# Designing an antibody against an NYN domain protein

The starting design is an antibody Fv that sits on an NYN domain-containing protein from Actinomycetes, mainly through its heavy-chain loops.

Target: MTTYLLIDGENIDATLGMSVLGRRPNPDERPRWDRVLGFPEEAWGVSARGLFFLNASSGQMPMSFVQALLAMNFHPIPLASDGDEKVVDVGIQRTLEAIGEQQDGDVLLASHDGDFVPQVEALLQQGRRVGVLCFREFLSAQLAELDGIEIYDLESDVQAFNTALPRVKIIPLYQFDPTKYL

Starting design: VH: EVQLVESGGGLVQPGGSLRLSCVASGLRIRFSPMSWVRQAPGKGLEWVSAIFNGGTKIYYSDSVKGRFTISRDSSMNTLYLQMDSLRVEDTAVYFCARNVPLRSRGSSRYGYHLVYWGQGTLVTVSS VL: QSVVTQPPSVSAAPGQKVTISCSGGSFDIGKYSLSWYQQLPGTAPKLLIYDSKNRPSGIPDRFSGSKSGTSATLDITGLQTGDEADYYCGTSERGRVTIVFGGGTKLTVL

Folding the sequences together gives this model.
């Protein structure tokens, strides 16, 4: 029985920069990817096979980052295409489909993107355990509403950051405690 | 070893309120699905409410929806059930329980099962 | 939610076999999981069988579960006086934490 951690690196970095910070992240503001790889043990009690998807369509790879991923025991998956396709999205979709053809396999997916709904829903309907690592307020509503999906916040749940992020999080009314603001 | 200890039960009038607590040890409730299950005197088990992982998915039976609120405090490792607008038919022993994902050997398919249970706390609603 | 039905009571002598049924819901193995719980007098329920047939550690093999069509059964062989309890089936759609319990079956050991 294998648990897979799939990292949509561009999606996480773009959401951090565009939606959370409003600017390009500094290196010290980026996730501690070793903590992300360790999270399945903390939350699910299992070691995960970490697959880190990278867009290499420009023909260049960030070799210092790739070496860091290898040192953490991630499998870097650099993908390239000659066309306009979202190579990382397609690679993750194909990987989810391949996991669904295996006898077993649970998934943790680090992404916000609703393009994965068909593959994630199929895995959930097969009885696979599927969780998403994300900034909760930016997760696709279609993913968030899937029955049985687990949602983990990269900052508060995974504790993937050394720097406090400037986030204003939605408070569900049933969790609201006004005395914390007085 | 996992232990769940409920407290906060007692006698309350119809329309009143009560808050139940369930203190966990030997597990961290922060990431664990948890349920409340009740049993009226001489009756069977009835699932009441569950809180799923980080608190973003919360479920209630139709019999309590709008009146009961499940919550937790991860720092205190404690699950709560706030019960408002209590009715006589809410009289029961209330158990907290941990939902654990389990599957048959060699199967991709899991389901949640109530593996750990507390001893229960009695709530009596009468005038 | 689907109504799940159990006989209200069963009885048998020590050493005999008893079968407790759970019926009336959808038990499509791809969509649902089924568990059995034992509740000894004055105690909390205890998980006896999960996913129709599996025993957690510490449950003796004289407890067995099976599923056929829209019905499931719990078999208890080598019946002991300590088995006198209420038994509940519980069903849940896979990936969900909500549970529909049967009405319970009181087992008396005569």
């Amino acid at each position: 029985m294998t648990t897979y951690l799939l990292i949509d690196g561009e999606n996480i970095d773009a959401t951090l920069g565009m939606s959370v910070l409003g600017r390009r992240p500094n290196p010290d503001e980026r996730p501690r990817w070793d903590r992300v790889l360790g999270f399945p043990e903390e939350a699910w009690g299992v070691s995960a096979r970490g697959l880190f998807f990278l867009n290499a369509s420009s023909g260049q790879m960030p070799m210092s980052f790739v070496q860091a991923l290898l040192a953490m025991n991630f499998h870097p998956i650099p993908l390239a295409s000659d066309g306009d396709e979202k190579v990382v999205d397609v690679g993750i979709q194909r990987t989810l489909e391949a996991i669904g053809e295996q006898q077993d396999g649970d998934v943790l997916l680090a992404s916000h993107d609703g393009d994965f709904v068909p593959q994630v829903e199929a895995l959930l309907q097969q009885g696979r355990r599927v969780g998403v690592l994300c900034f909760r307020e930016f997760l696709s509503a279609q993913l968030a509403e899937l029955d049985g999906i687990e949602i983990y916040d990269l900052e508060s749940d995974v504790q993937a950051f050394n720097t406090a992020l400037p986030r204003v999080k939605i408070i569900p009314l049933y969790q609201f405690d006004p005395t914390k603001y007085l | 070893e996992v232990q769940l200890v409920e407290s906060g039960g007692g006698l309350v009038q119809p329309g009143g309120s009560l808050r139940l607590s369930c203190v966990a040890s030997g597990l961290r409730i922060r990431f664990s699905p948890m349920s409340w299950v009740r049993q009226a005197p001489g009756k069977g088990l009835e699932w009441v409410s569950a809180i799923f992982n980080g608190g973003t998915k919360i479920y209630y039976s139709d019999s309590v929806k709008g009146r009961f609120t499940i919550s937790r405090d991860s720092s205190m490792n404690t699950l709560y059930l706030q019960m408002d607008s209590l009715r006589v038919e809410d009289t029961a022993v209330y158990f907290c329980a941990r939902n654990v994902p389990l599957r048959s050997r060699g199967s991709s398919r899991y389901g949640y099962h109530l593996v750990y249970w507390g001893q229960g706390t009695l709530v009596t609603v009468s005038s | 939610q689907s109504v799940v039905t159990q006989p209200p009571s069963v009885s048998a002598a020590p050493g005999q076999k008893v079968t407790i049924s759970c019926s009336g819901g959808s038990f499509d193995i791809g969509k649902y999981s089924l568990s059995w719980y034992q509740q000894l007098p004055g105690t909390a329920p205890k998980l006896l069988i999960y996913d129709s047939k599996n025993r957690p550690s510490g449950i003796p093999d004289r407890f067995s579960g099976s599923k056929s069509g829209t019905s499931a059964t719990l078999d208890i062989t080598g019946l002991q006086t300590g088995d006198e309890a209420d038994y509940y089936c519980g069903t849940s759609e896979r990936g969900r934490v909500t549970i529909v319990f049967g009405g319970g079956t009181k087992l008396t050991v005569l």

Numbering runs sequentially along each chain, and binder residues are marked heavy or light. Heavy CDR-H1 rests on target Phe39, Glu42 and Ala43, CDR-H2 lies along the strand around Glu150, and CDR-H3 meets the Gly127–Arg129 loop. Light CDR-L3 reaches target Asp147. All structures and effects on binding here are computed, not measured.

## Step 1

Q: Heavy Arg28 salt-bridges target Glu42, heavy Lys57 hydrogen-bonds to target Leu146's backbone, and heavy Ser108 contacts target Arg128. Are Arg28 to Tyr, Lys57 to Arg and Ser108 to Thr together predicted to improve on the start?

A: No, they are a large setback, leaving no reliable pose. Losing the charge pair may matter, but no substitution is isolated.

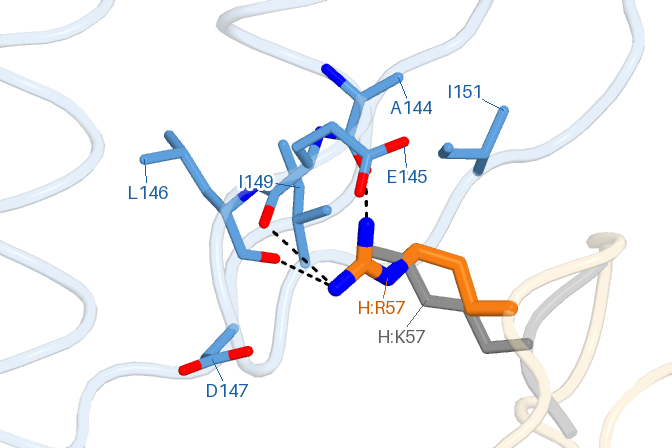
Heavy Lys57 to Arg near target Leu146 and Asp147, with the old side chain gray, the new orange and target residues blue. Throughout, dashed lines are the polar contacts of just the one model drawn; some don't hold up in repeat predictions, and the text doesn't count them.

## Step 2

Q: Light Arg96 salt-bridges target Asp147. Is Arg96 to Thr a predicted gain, a loss or neutral?

A: A large loss, with no dependable placement. Short, uncharged threonine probably removes the light chain's main anchor in this design.

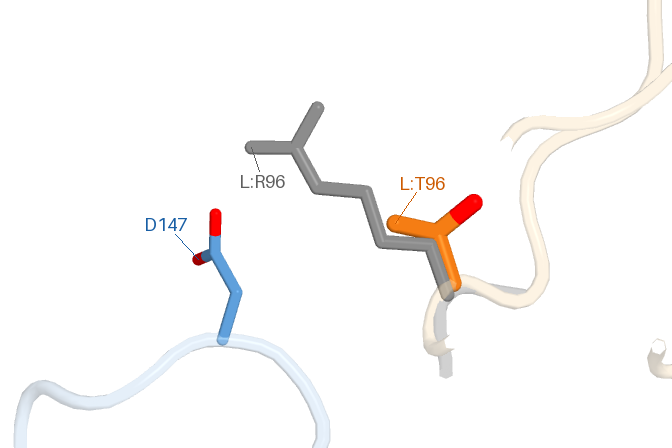
Light Arg96 to Thr beside target Asp147.

## Step 3

Q: Heavy Gly54 grazes target Arg136, and heavy Pro101 grazes target Arg129. What happens to predicted binding with Gly54 to Asp and Pro101 to Glu?

A: It gets much weaker, and the pose becomes uncertain. Acids near arginines look attractive, but glycine and proline may be needed to shape these loops.

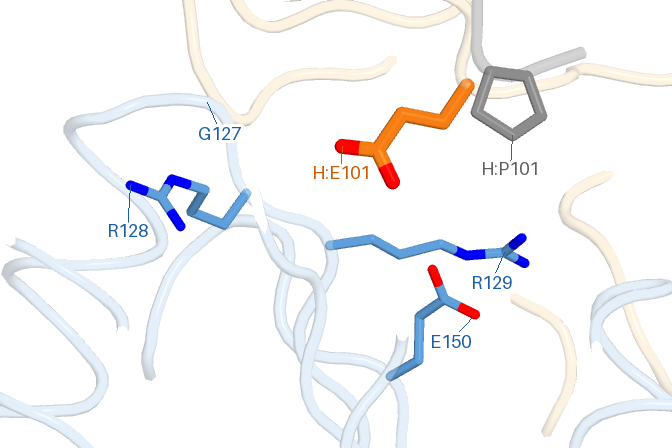
Heavy Pro101 to Glu near target Arg129 and Glu150.

## Step 4

Q: Heavy Phe31 nestles against target Phe39, Glu42, Ala43, Tyr152 and Asp157. Heavy Asn53 contacts target Glu150 and hydrogen-bonds to Ile151's backbone. Are Phe31 to Tyr and Asn53 to Lys predicted to help?

A: No, the variant fares far worse and has no trustworthy pose. Either the added hydroxyl or the longer lysine could crowd the site.

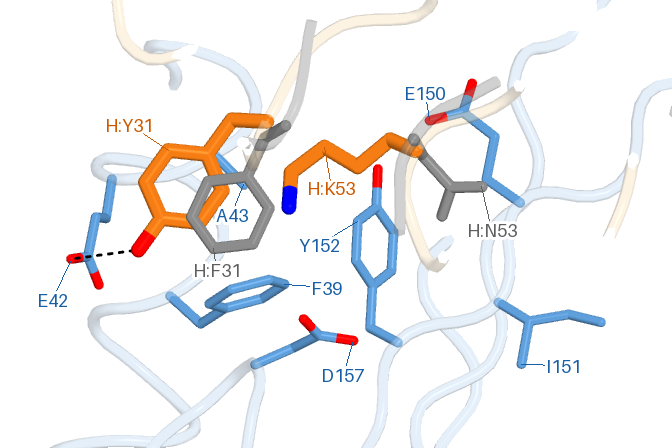
Heavy Phe31 to Tyr and Asn53 to Lys near target Phe39, Glu150 and Tyr152.

## Step 5

Q: Light Glu93 has no steady target contact. Would you label Glu93 to Lys a predicted gain, a loss or neutral?

A: A gain, and it is carried forward. The lysine salt-bridges target Asp147, although heavy Lys57 and Gly106 lose hydrogen bonds to target Leu146 and Gln103. Reversing the charge likely turns repulsion into attraction.

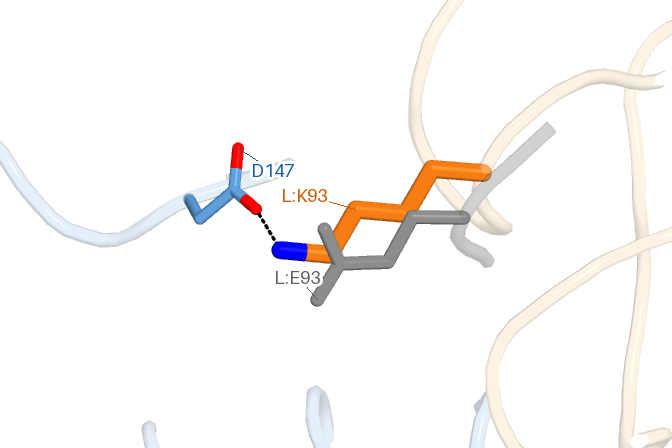
Light Glu93 to Lys beside target Asp147.

## Step 6

Q: Heavy Arg30 salt-bridges target Glu42 and bonds to the Ser156 and Asp157 backbone. Heavy Arg109 contacts target Gly127, and light Arg96 pairs with target Asp147. What is predicted for Arg30 to Ser, Arg109 to Phe and Arg96 to His?

A: Binding weakens. Heavy Ser30 hydrogen-bonds to target Asp157, heavy Phe109 only brushes the target, and light His96 rests on target Asp147. Light Lys93's salt bridge also disappears. New hydrogen bonds from heavy Asn53 apparently cannot offset the lost charge pairs.

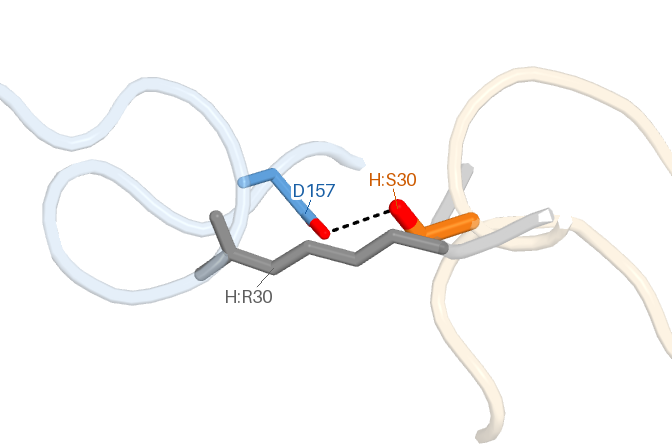
Heavy Arg30 to Ser beside target Asp157, with the old binder laid onto the new pose.

## Step 7

Q: Heavy Phe31 occupies the patch around target Phe39, while heavy Asn53 lies against target Glu150 and Ile151. Are Phe31 to Tyr and Asn53 to Trp predicted to beat the best design so far?

A: No, they fall far behind, without a credible pose. Heavy Tyr31, shared with step 4, is suspect, but both variants also enlarge heavy position 53.

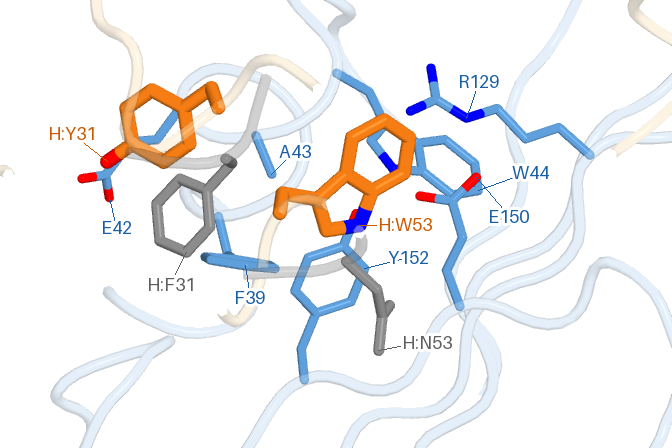
Heavy Phe31 to Tyr and Asn53 to Trp near target Phe39 and Tyr152, laid onto the earlier pose.

## Step 8

Q: Heavy Tyr110 lies along target Gly127, Arg128 and Arg129, with a backbone-to-backbone hydrogen bond to Gly127. Is Tyr110 to Phe a predicted gain, a loss or neutral?

A: A gain, and it is kept. The contacts are unchanged, so they do not explain it. Perhaps the hydroxyl was costly to shield from water.

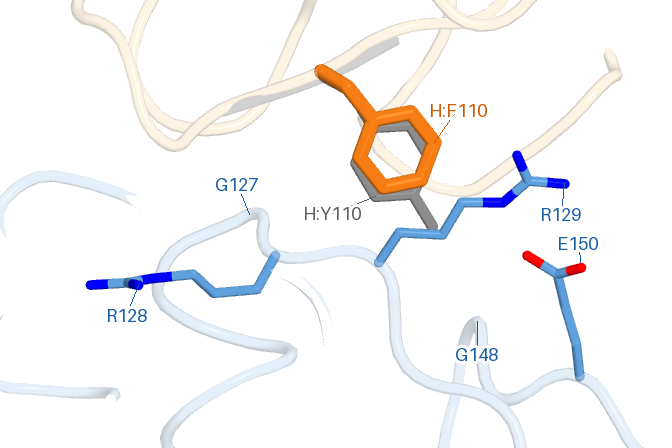
Heavy Tyr110 to Phe beside target Gly127, Arg128 and Arg129.

## Step 9

Q: Heavy Gly106's backbone hydrogen-bonds to target Gln103, and heavy Arg109 contacts target Gly127. What happens to modelled binding with Gly106 to Pro and Arg109 to Gly?

A: It weakens. The proline meets target Asp104, the new glycine hardly reaches the target, and heavy Ser108 loses hold of target Gln126 and Arg128. Altered backbone flexibility may reshape CDR-H3.

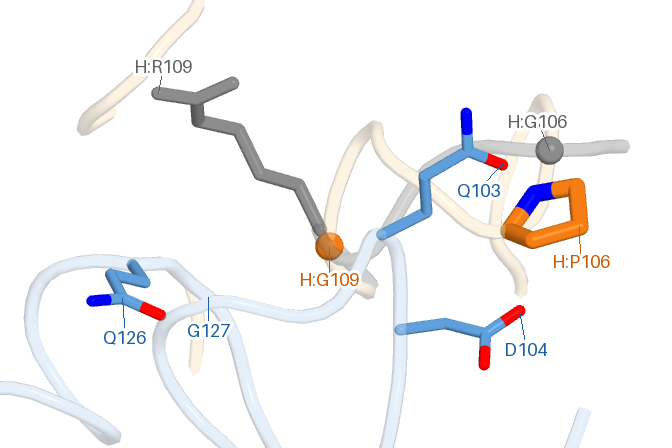
Heavy Gly106 to Pro and Arg109 to Gly near target Gln103, Asp104 and Gly127.

## Step 10

Q: Heavy Arg30 engages target Glu42 and Ser156, heavy Arg109 touches target Gly127, and light Arg96 salt-bridges target Asp147. Are Arg30 to Tyr, Arg109 to Tyr and Arg96 to Ser a predicted improvement?

A: No, a large step backward, with no settled pose. As in step 6, removing positive charges that face target acids is a plausible cause.

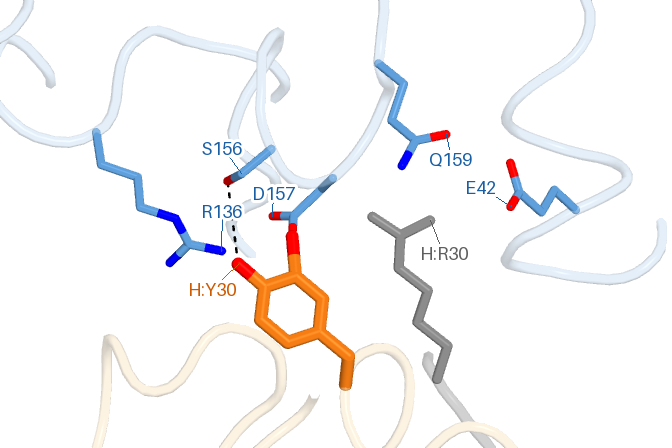
Heavy Arg30 to Tyr near target Glu42, Ser156 and Asp157.

## Step 11

Q: Heavy Asn53 contacts target Glu150 and bonds to Ile151's backbone. Heavy Thr56 skims target Ile151, and light Gly95 skims target Gly148. Are Asn53 to Pro, Thr56 to Ser and Gly95 to Thr a predicted gain, a loss or neutral?

A: A gain, and all three stay. The proline, serine and threonine settle against target Tyr152, Ile151 and Asp147, respectively. Heavy Gly54 gains a hydrogen bond to target Arg136, and heavy Lys57 trades target Ile149's backbone for those of Ala144 and Leu146, while some packing elsewhere is lost. CDR-H2 may seat better, but no single substitution can be credited.

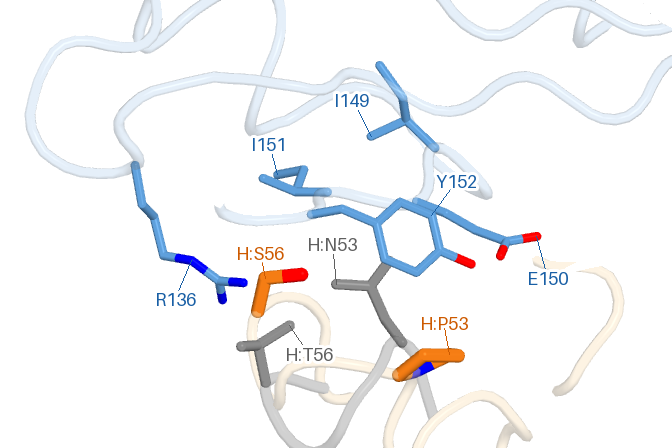
Heavy Asn53 to Pro and Thr56 to Ser near target Arg136, Ile151 and Tyr152.

## Step 12

Q: Neither heavy Val100 nor light Asp28 steadily touches the target. What happens to predicted binding with Val100 to Asp and Asp28 to Asn?

A: It improves, and both are retained. Neither new residue makes steady contact, so the interface offers no explanation.

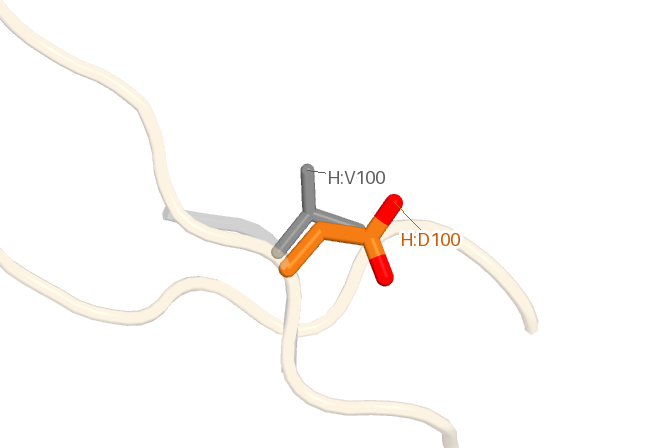
Heavy Val100 to Asp, with no target residue close enough to draw.

## Step 13

Q: Heavy Ser107 grazes target Met1, heavy His113 has no steady contact, and light Arg96 now hydrogen-bonds to target Leu124's backbone. Are Ser107 to Thr, His113 to Tyr and Arg96 to Thr predicted to beat the best design so far?

A: No, they are a step backward. Neither new heavy residue holds the target, and light Thr96 rests on target Asp147, probably too short to reach Leu124. Heavy Tyr112 also loses its bond to target Arg129.

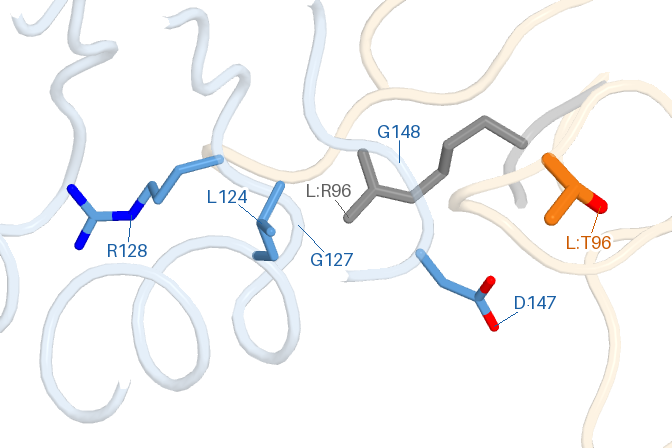
Light Arg96 to Thr near target Leu124 and Asp147.

## Step 14

Q: Heavy Arg28 brushes target Glu42, heavy Arg103 contacts target Met1 and salt-bridges Asp106, and heavy Tyr112 hydrogen-bonds to target Arg129 and Glu150. Are Arg28 to His, Arg103 to Met and Tyr112 to His a predicted gain, a loss or neutral?

A: A large loss, with no reliable pose. Methionine lacks the charge and histidine lacks tyrosine's reach, so two CDR-H3 anchors may fail together.

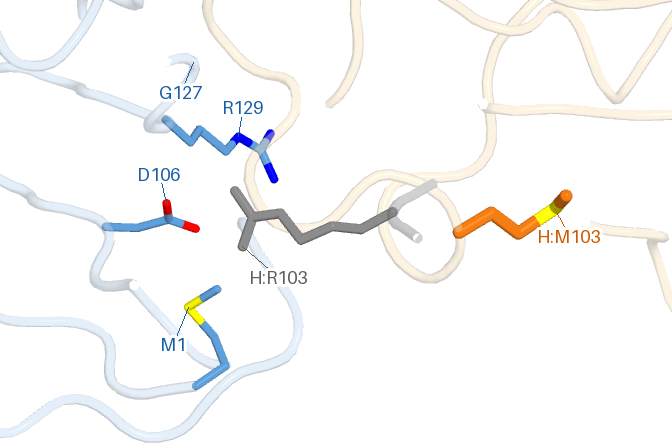
Heavy Arg103 to Met near target Met1 and Asp106, laid onto the earlier pose.

## Step 15

Q: Heavy Arg28 only grazes target Glu42, while light Arg96 bonds to target Leu124's backbone. What happens to predicted binding with Arg28 to Lys and Arg96 to Thr?

A: It weakens. The lysine salt-bridges target Glu42, but the threonine merely skims target Asp147, and heavy Ser56, Lys57 and Ser108 lose packing. Steps 2 and 13 make light Thr96 the likelier cause.

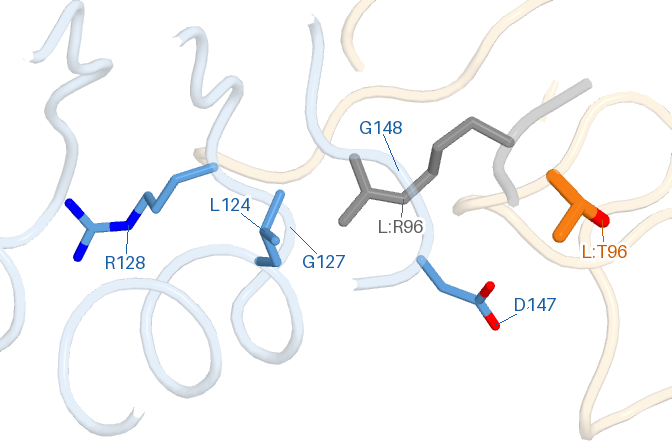
Light Arg96 to Thr near target Leu124, Arg128 and Asp147.

## Step 16

Q: Heavy Ile58 sits against target Tyr174, and light Ile99 has no steady contact. Are Ile58 to Leu and Ile99 to Thr a predicted improvement?

A: No, a setback. Neither new residue holds the target, and heavy Arg30 and Tyr59 lose their bonds to target Glu42 and Asp147. Isoleucine's branching may fit target Tyr174 better, though the light substitution could contribute.

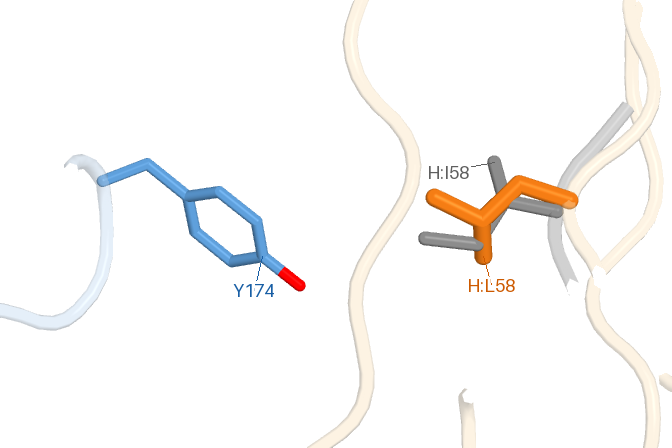
Heavy Ile58 to Leu beside target Tyr174.

## What this target wants

The best design overall comes from step 12 and combines the substitutions of steps 5, 8, 11 and 12. It is predicted to bind far better than the start, with a confidently modelled interface.

Final design: VH: EVQLVESGGGLVQPGGSLRLSCVASGLRIRFSPMSWVRQAPGKGLEWVSAIFPGGSKIYYSDSVKGRFTISRDSSMNTLYLQMDSLRVEDTAVYFCARNDPLRSRGSSRFGYHLVYWGQGTLVTVSS VL: QSVVTQPPSVSAAPGQKVTISCSGGSFNIGKYSLSWYQQLPGTAPKLLIYDSKNRPSGIPDRFSGSKSGTSATLDITGLQTGDEADYYCGTSKRTRVTIVFGGGTKLTVL

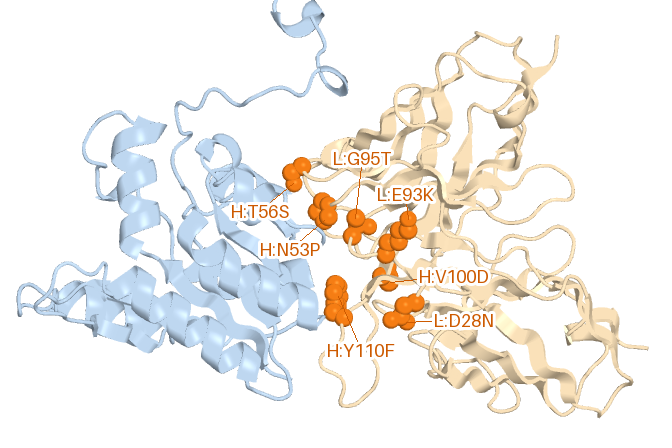
The final complex, with the target pale blue, the binder pale orange and side chains that differ from the start as orange spheres.

The predictions favor positive charges facing the target's acids: heavy Arg30 at Glu42, heavy Arg103 at Asp106, and a basic CDR-L3 at Asp147. Light Arg94 makes that last salt bridge in the final model, while light Arg96 reaches target Leu124's backbone.

They also favor phenylalanine at heavy 31 and 110, against the target's Phe39 patch and Gly127 loop, and heavy Tyr112 bonding to target Arg129 and Glu150. Along the target strand, the preferred CDR-H2 has compact residues at heavy 53, 54 and 56, with heavy Lys57 bonding to target backbone and heavy Ile58 against target Tyr174.

The models argue against an acid at light 93 and against replacing light Arg96. With less certainty, because these substitutions come in groups, they discourage enlarging heavy 31 and 53, removing the other anchoring arginines, and replacing loop glycines or prolines in the heavy chain.